Designing a minibinder for the sheet face of a DUF6916 protein

How does a small protein grip a surface built mostly of β-strands, where hydrophobic side chains lie among polar and charged ones? It has to cover the oily parts without leaving buried polar groups short of hydrogen bonds. That is the problem posed by this target, a DUF6916 domain-containing protein from unclassified Acidobacteriota.

Target sequence: MTERLEKAAFAENLNTKFLLRPDDEHIIELELTKIREVESEPDHEQFALVFHGPANVYLPQRIYPLEHERMGAISLFLVPTGRGENGFIYEAVFNRFIK

The starting binder, 80 residues long: SNADYRELKVIIINKRDGTIKVVDGQIDKYNNVHVAFELDGKTVPVSFDADRLPMVLVLSDGTVLRIEKLDDGTPVIFVD

Backbone model:
Amino acid sequence: MTERLEKAAFAENLNTKFLLRPDDEHIIELELTKIREVESEPDHEQFALVFHGPANVYLPQRIYPLEHERMGAISLFLVPTGRGENGFIYEAVFNRFIK
Amino acid sequence: SNADYRELKVIIINKRDGTIKVVDGQIDKYNNVHVAFELDGKTVPVSFDADRLPMVLVLSDGTVLRIEKLDDGTPVIFVD
Repeated sequence: MTERLEKAAFAENLNTKFLLRPDDEHIIELELTKIREVESEPDHEQFALVFHGPANVYLPQRIYPLEHERMGAISLFLVPTGRGENGFIYEAVFNRFIK
Repeated sequence: SNADYRELKVIIINKRDGTIKVVDGQIDKYNNVHVAFELDGKTVPVSFDADRLPMVLVLSDGTVLRIEKLDDGTPVIFVD
């Protein structure tokens, strides 16, 4: 049985770190700092996860395998959308039907 | 290159300025298409279920996207 990635699960893990391991020697920490919601029809859910990453690494847009201590292994399409004070900002957007 | 997803092209038709662009996206094993394109100087990430087209998405800033599929399966996003 495949579990769905739920907005509520991400909301419970705000301000926690998701790890990307591009190789055996490196770990990139991405902090989930915000969930942006869009009003939509009752059978439809739209939201975006906002991650802050370090200043010394730029992640091009791609599906990345992330690891989280509570949520386990999660693949997200991360898009660099900006630069904050201490690093790069990435978004992962969701658009799905609720039944 | 991960076997869990494939590359695809997505057509962006910006009706505000009349431009047409082809951008690179990815489709995952659940048939969700993931893409990003530039709009008004900002990078706009978009995700949608390719099996549920045509659809309308309204972004957080109020931008309306109409998403359709060509006969060959290529997604087209109209920016209203």

The structures and binding changes described here are computed predictions, not experimental observations. Each mutant is made from, and compared with, the best design so far, called the baseline.

1. What does Y5R do to a binder loop tyrosine that rests on target I63? Predicted binding is reduced, and the mutant cannot be placed reliably on the target. A flat ring probably covers isoleucine better than a flexible, charged side chain does.

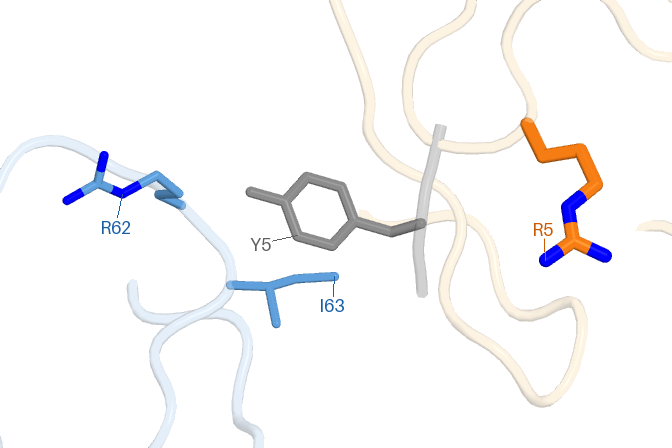
Y5R overlaid on the earlier pose near target R62 and I63, with the old side chain gray, the new one orange and target residues blue. Each close-up shows one of several predicted models, with close polar atoms joined by dashes; the text counts only contacts that most of the models share.

2. How does H34M+V46W+S47M fare? Binder H34 lies against target F77, V46 grazes target V93, and S47 touches that valine while making a backbone hydrogen bond to target N95. Predicted affinity is lower, with no dependable pose. Extra bulk on strand 4 may crowd the interface, but no single change can be blamed.

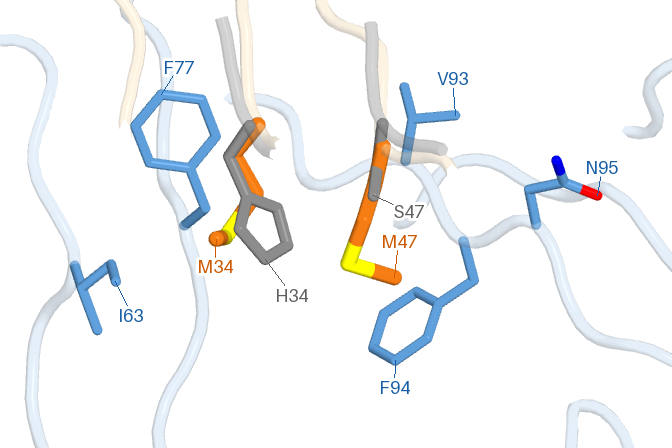
S47M and H34M near target F77, V93 and N95.

3. What follows from P45S, where the binder's strand 4 proline nestles among target V79, T81 and V93? The mutant is a poorer predicted binder, and its placement is uncertain. Serine likely gives up the compact nonpolar surface that suits this patch.

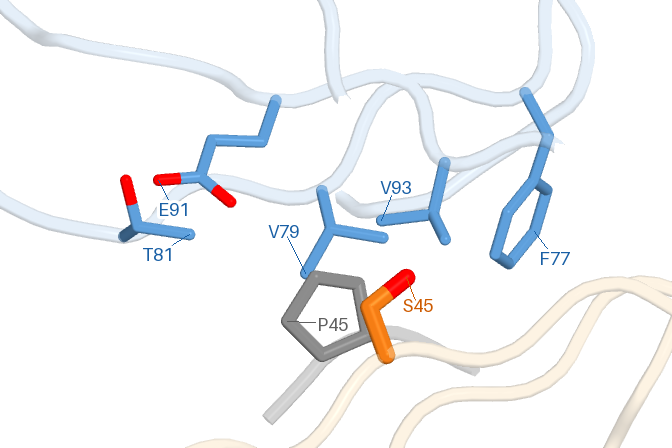
P45S among target V79, T81 and V93.

4. What about T43Y+P45V+F48T, all on strand 4? Besides replacing that proline, it alters binder T43, which skims target V79, P80 and T81, and F48, which skims target N95. Predicted binding is reduced, and no clear pose emerges. Losing proline may matter even with a hydrophobic replacement, though the other changes could contribute.

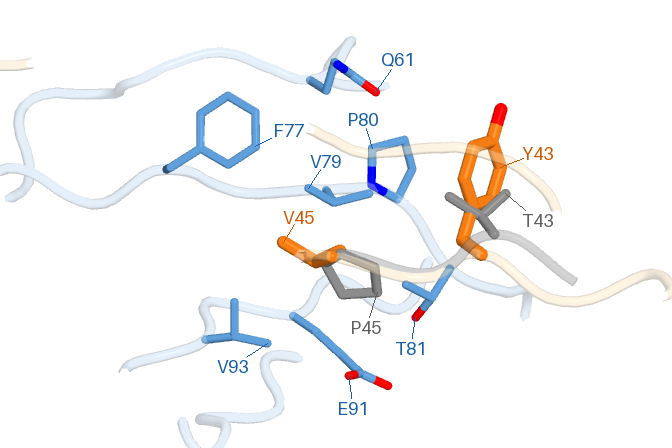
P45V and T43Y overlaid on the earlier pose near target V79, P80, T81 and V93.

5. What happens with Y5R+T43Q+P45A, which replaces the tyrosine on target I63, the threonine near target P80 and the proline on target V79, T81 and V93? Predicted affinity is lower, and the arrangement is unresolved. Y5R is unfavorable alone, so this says little about glutamine or alanine.

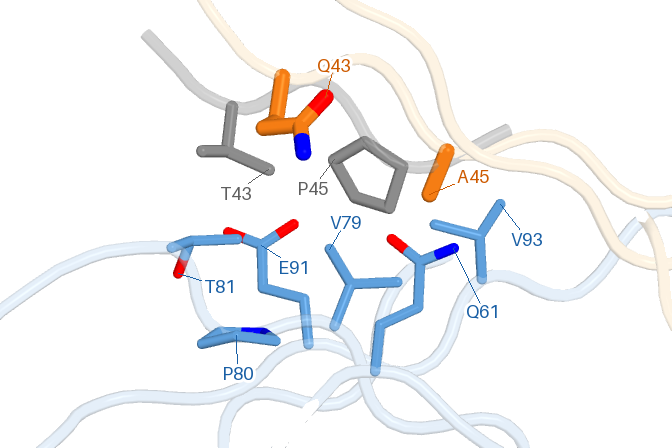
P45A and T43Q near target V79, P80, T81 and V93.

6. How does H34R affect the strand 3 position that meets target F77? It gives a poorer predicted binder with no trustworthy pose. Arginine can stack on aromatic rings, but here its length or charge may be hard to accommodate.

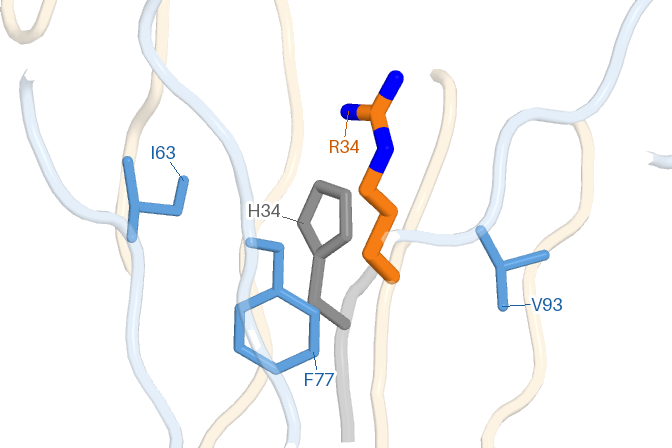
H34R near target I63, F77 and V93.

7. What comes of A36S+V58F+L59Y? Binder A36 sits on target V79, while V58 and L59 on strand 5 brush target V38, with V58 also near target Q46. Predicted binding is reduced, leaving the new contacts unknown. A hydroxyl against valine or the larger rings could be responsible.

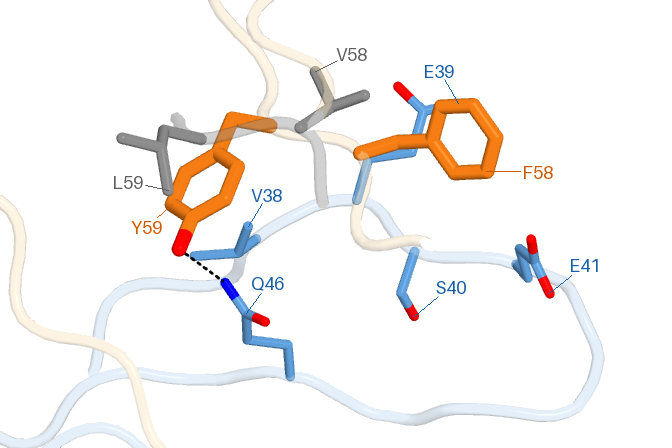
V58F and L59Y near target V38 and Q46.

8. Does V35L matter, on a strand 3 residue that only grazes target F77? Predicted binding is essentially unchanged, and the baseline stays. Leucine lightly touches target Q61 and F77, and binder Q26 gains contact with target R62, apparently to little effect.

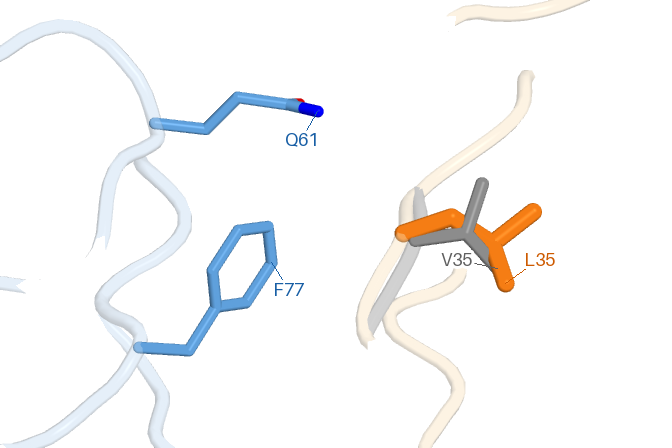
V35L near target Q61 and F77.

9. What does L59A do, shortening a strand 5 residue that scarcely reaches target V38? Predicted affinity is lower, and the pose is uncertain. So faint a contact does not explain this; leucine may instead support the binder's own fold.

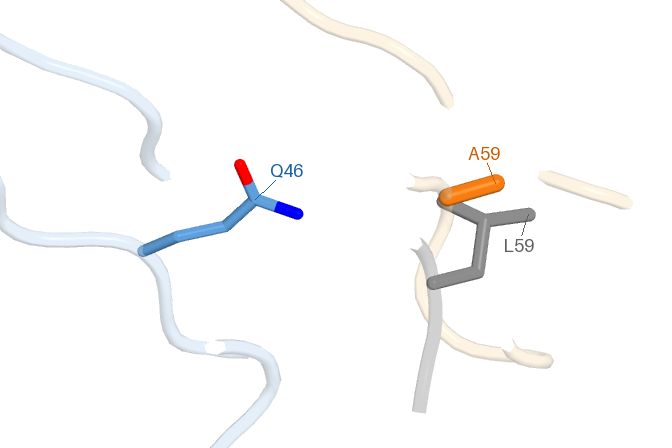
L59A with target Q46.

10. What about R52I, in the binder loop that leans on target F97? Predicted affinity is about the same, so the change is not kept. Isoleucine meets the same ring, suggesting that this contact needs hydrocarbon surface more than charge.

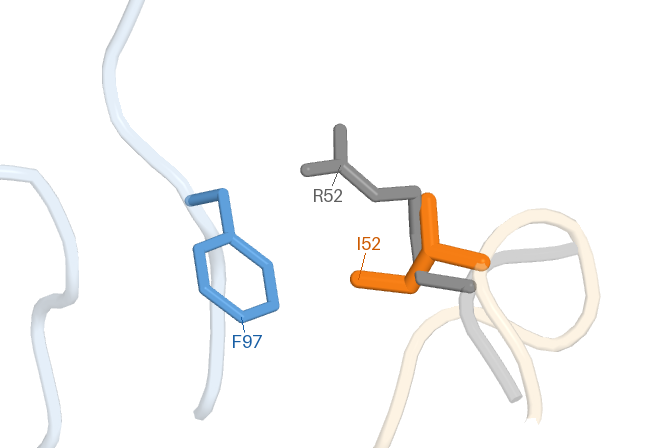
R52I beside target F97.

11. How does L57Y fare, where the strand 5 leucine lies against target N95? The mutant is a poorer predicted binder and cannot be positioned with confidence. The longer, rigid ring may not fit the space that leucine occupies.

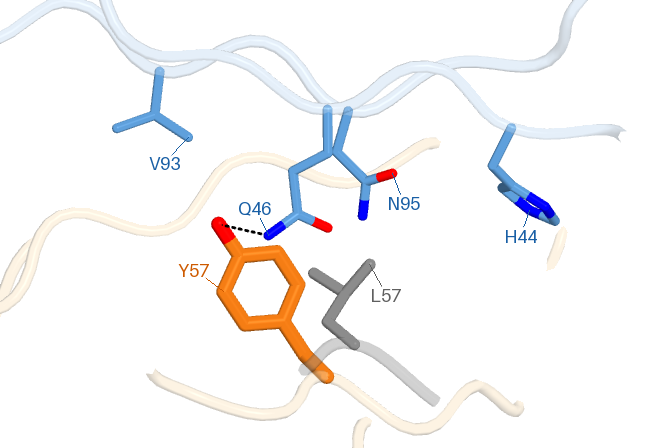
L57Y near target H44, Q46, V93 and N95.

12. What does S60M bring to a binder loop just within reach of target R36 and V38? Predicted binding is about unchanged, and serine stays. Methionine spreads over target R36, V38, Q46, F47 and A48, and binder V58 gains a backbone hydrogen bond to target Q46. The cost of ordering a flexible side chain may offset these contacts.

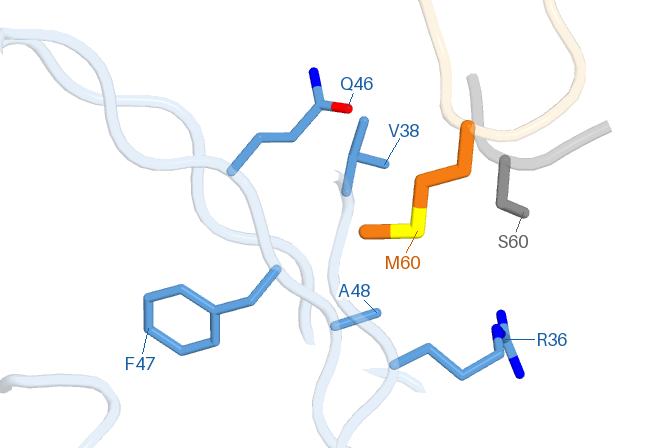
S60M with target R36, V38, Q46, F47 and A48.

13. What happens with V58K, at the strand 5 valine that brushes target V38 and Q46? Predicted affinity is higher, and this mutant becomes the baseline. K58 makes a backbone hydrogen bond to target Q46, and binder Q26 reaches target R62. Each contact has appeared before without benefit, so neither clearly explains the gain.

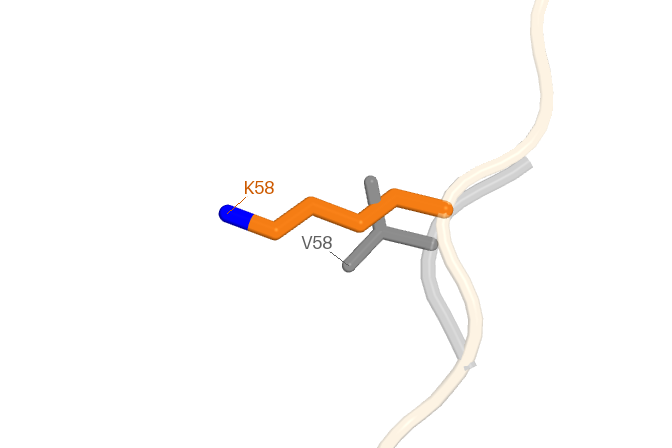
V58K, with no target residue near enough to draw.

14. What follows from H34N+M55P+K58V? Binder H34 rests on target F77, loop residue M55 grazes target N95, and K58 has its backbone bond to target Q46. Predicted binding is improved, and all three changes carry forward. N34 still meets target F77, P55 skims target F97, and the restored valine keeps the bond, which therefore does not need lysine. Binder Y30 now touches target L5 and S75 and hydrogen-bonds to the latter's backbone, while Q26 leaves target R62. Proline may stiffen its loop, but the credit cannot be divided.

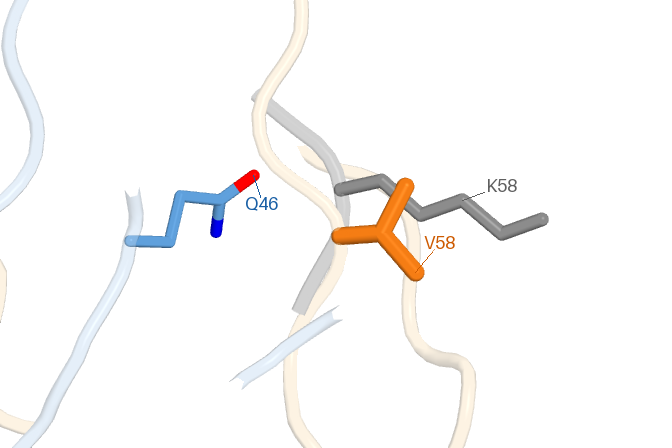
K58V beside target Q46.

15. How does N34M fare against target F77, the asparagine's partner? Predicted binding is reduced. Methionine keeps that contact, but binder Q26 loses its hydrogen bond to the backbone of target I63, and Y30 loses both its contact with target L5 and its bond to target S75. As with arginine, a long side chain here may displace its neighbors.

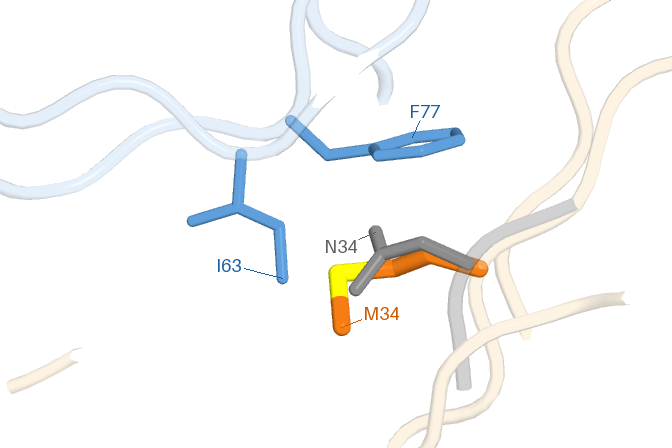
N34M near target I63 and F77.

16. What does V35S do to the strand 3 valine at the fringe of target F77? It yields a better predicted binder and a new baseline. Serine only skims target F77 and V79, but binder Q26 regains target R62 and T43 settles on target T81, while Y30 lets go of target S75. Since leucine here made little difference, the smaller, polar residue may act indirectly by letting the sheet adjust.

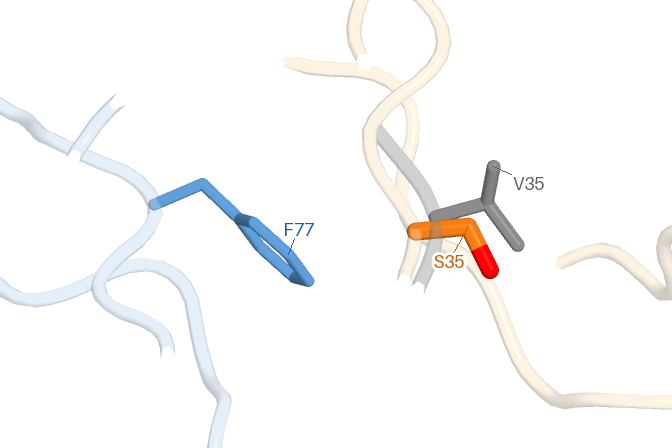
V35S near target F77.

17. What about D28E+P45F+R52G? Binder D28 on strand 2 grazes target I63, P45 sits among target V79, T81 and V93, and R52 leans on target F97. Predicted affinity is much lower, with no reliable pose. Phenylalanine may overfill the proline's site, and glycine offers the target ring no side chain, though neither change is tested alone.

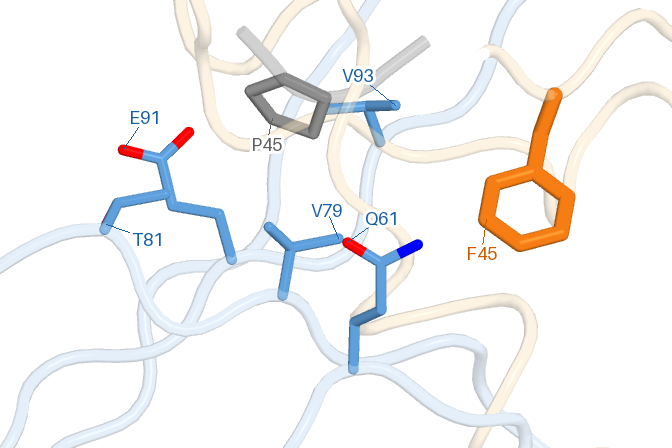
P45F overlaid on the earlier pose near target V79, T81 and V93.

18. What comes of Q26R+L53I+S60Y? Binder Q26 on strand 2 touches target R62, I63 and F77 and hydrogen-bonds to the I63 backbone. In the loops, L53 skims target F97, and S60 skims target R36 and V38. This is a far poorer predicted binder, of uncertain placement. Arginine might break that bond and repel target R62, but the other changes may share the blame.

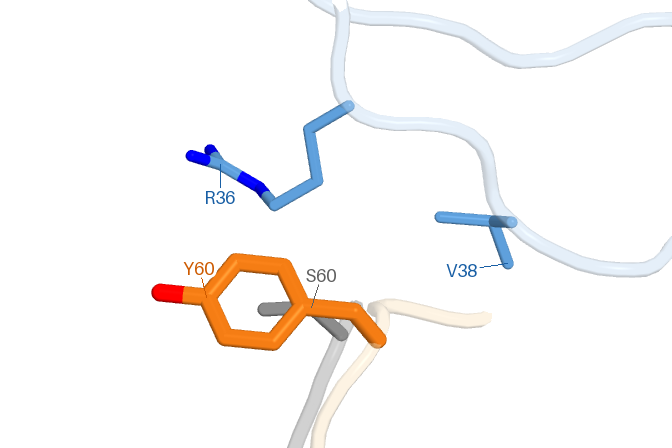
S60Y overlaid on the earlier pose near target R36 and V38.

19. What does S47D do, where the strand 4 serine touches target V93 and makes a backbone hydrogen bond to target N95? Predicted binding is greatly reduced, and no convincing pose remains. Burying a carboxylate beside valine is probably costly and may disrupt the backbone pairing.

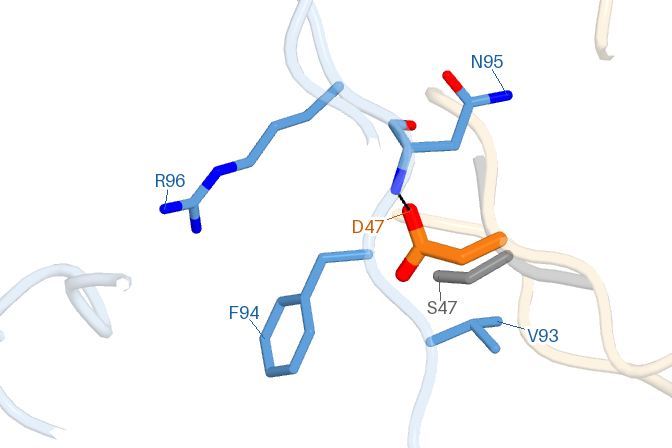
S47D near target V93, F94, N95 and R96.

The best design overall is mutant 16, which differs from the start by H34N+V35S+M55P. Its predicted affinity is far higher than the starting design's, and its interface is modelled with confidence.

Its sequence: SNADYRELKVIIINKRDGTIKVVDGQIDKYNNVNSAFELDGKTVPVSFDADRLPPVLVLSDGTVLRIEKLDDGTPVIFVD

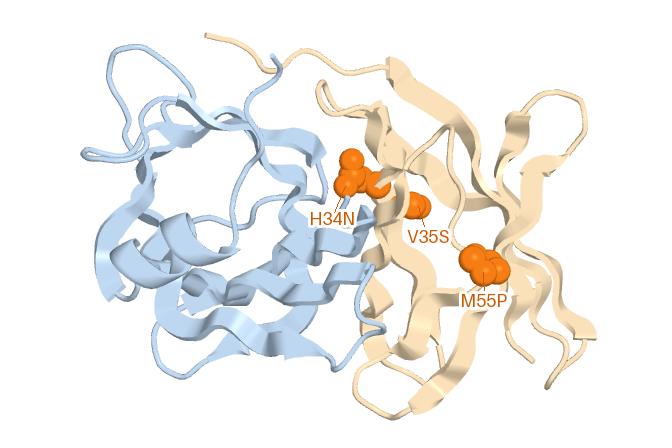
The final complex, with the target pale blue, the binder pale orange and side chains that differ from the start as orange spheres.

What, then, does this target want from a binder? The predictions favor compact side chains over its hydrophobic strands: binder N34 on target F77, A36 on target V79, P45 among target V79, T81 and V93, and a small, neutral S47 beside target V93. Hydrogen bonds involving the backbone hold this face in place, linking binder Q26, S47 and V58 to target I63, N95 and Q46, respectively.

Around that center, the predictions favor tyrosine at binder position 5, leucines at 57 and 59, and serine at 35, with either arginine or isoleucine at 52 to cover target F97. Binder P55 is supported only as part of a combination. The models argue against long side chains at 34, replacing the proline at 45, a negative charge at 47 and a bulky ring at 57. Extra contact alone, as with methionine at 60, need not raise predicted affinity.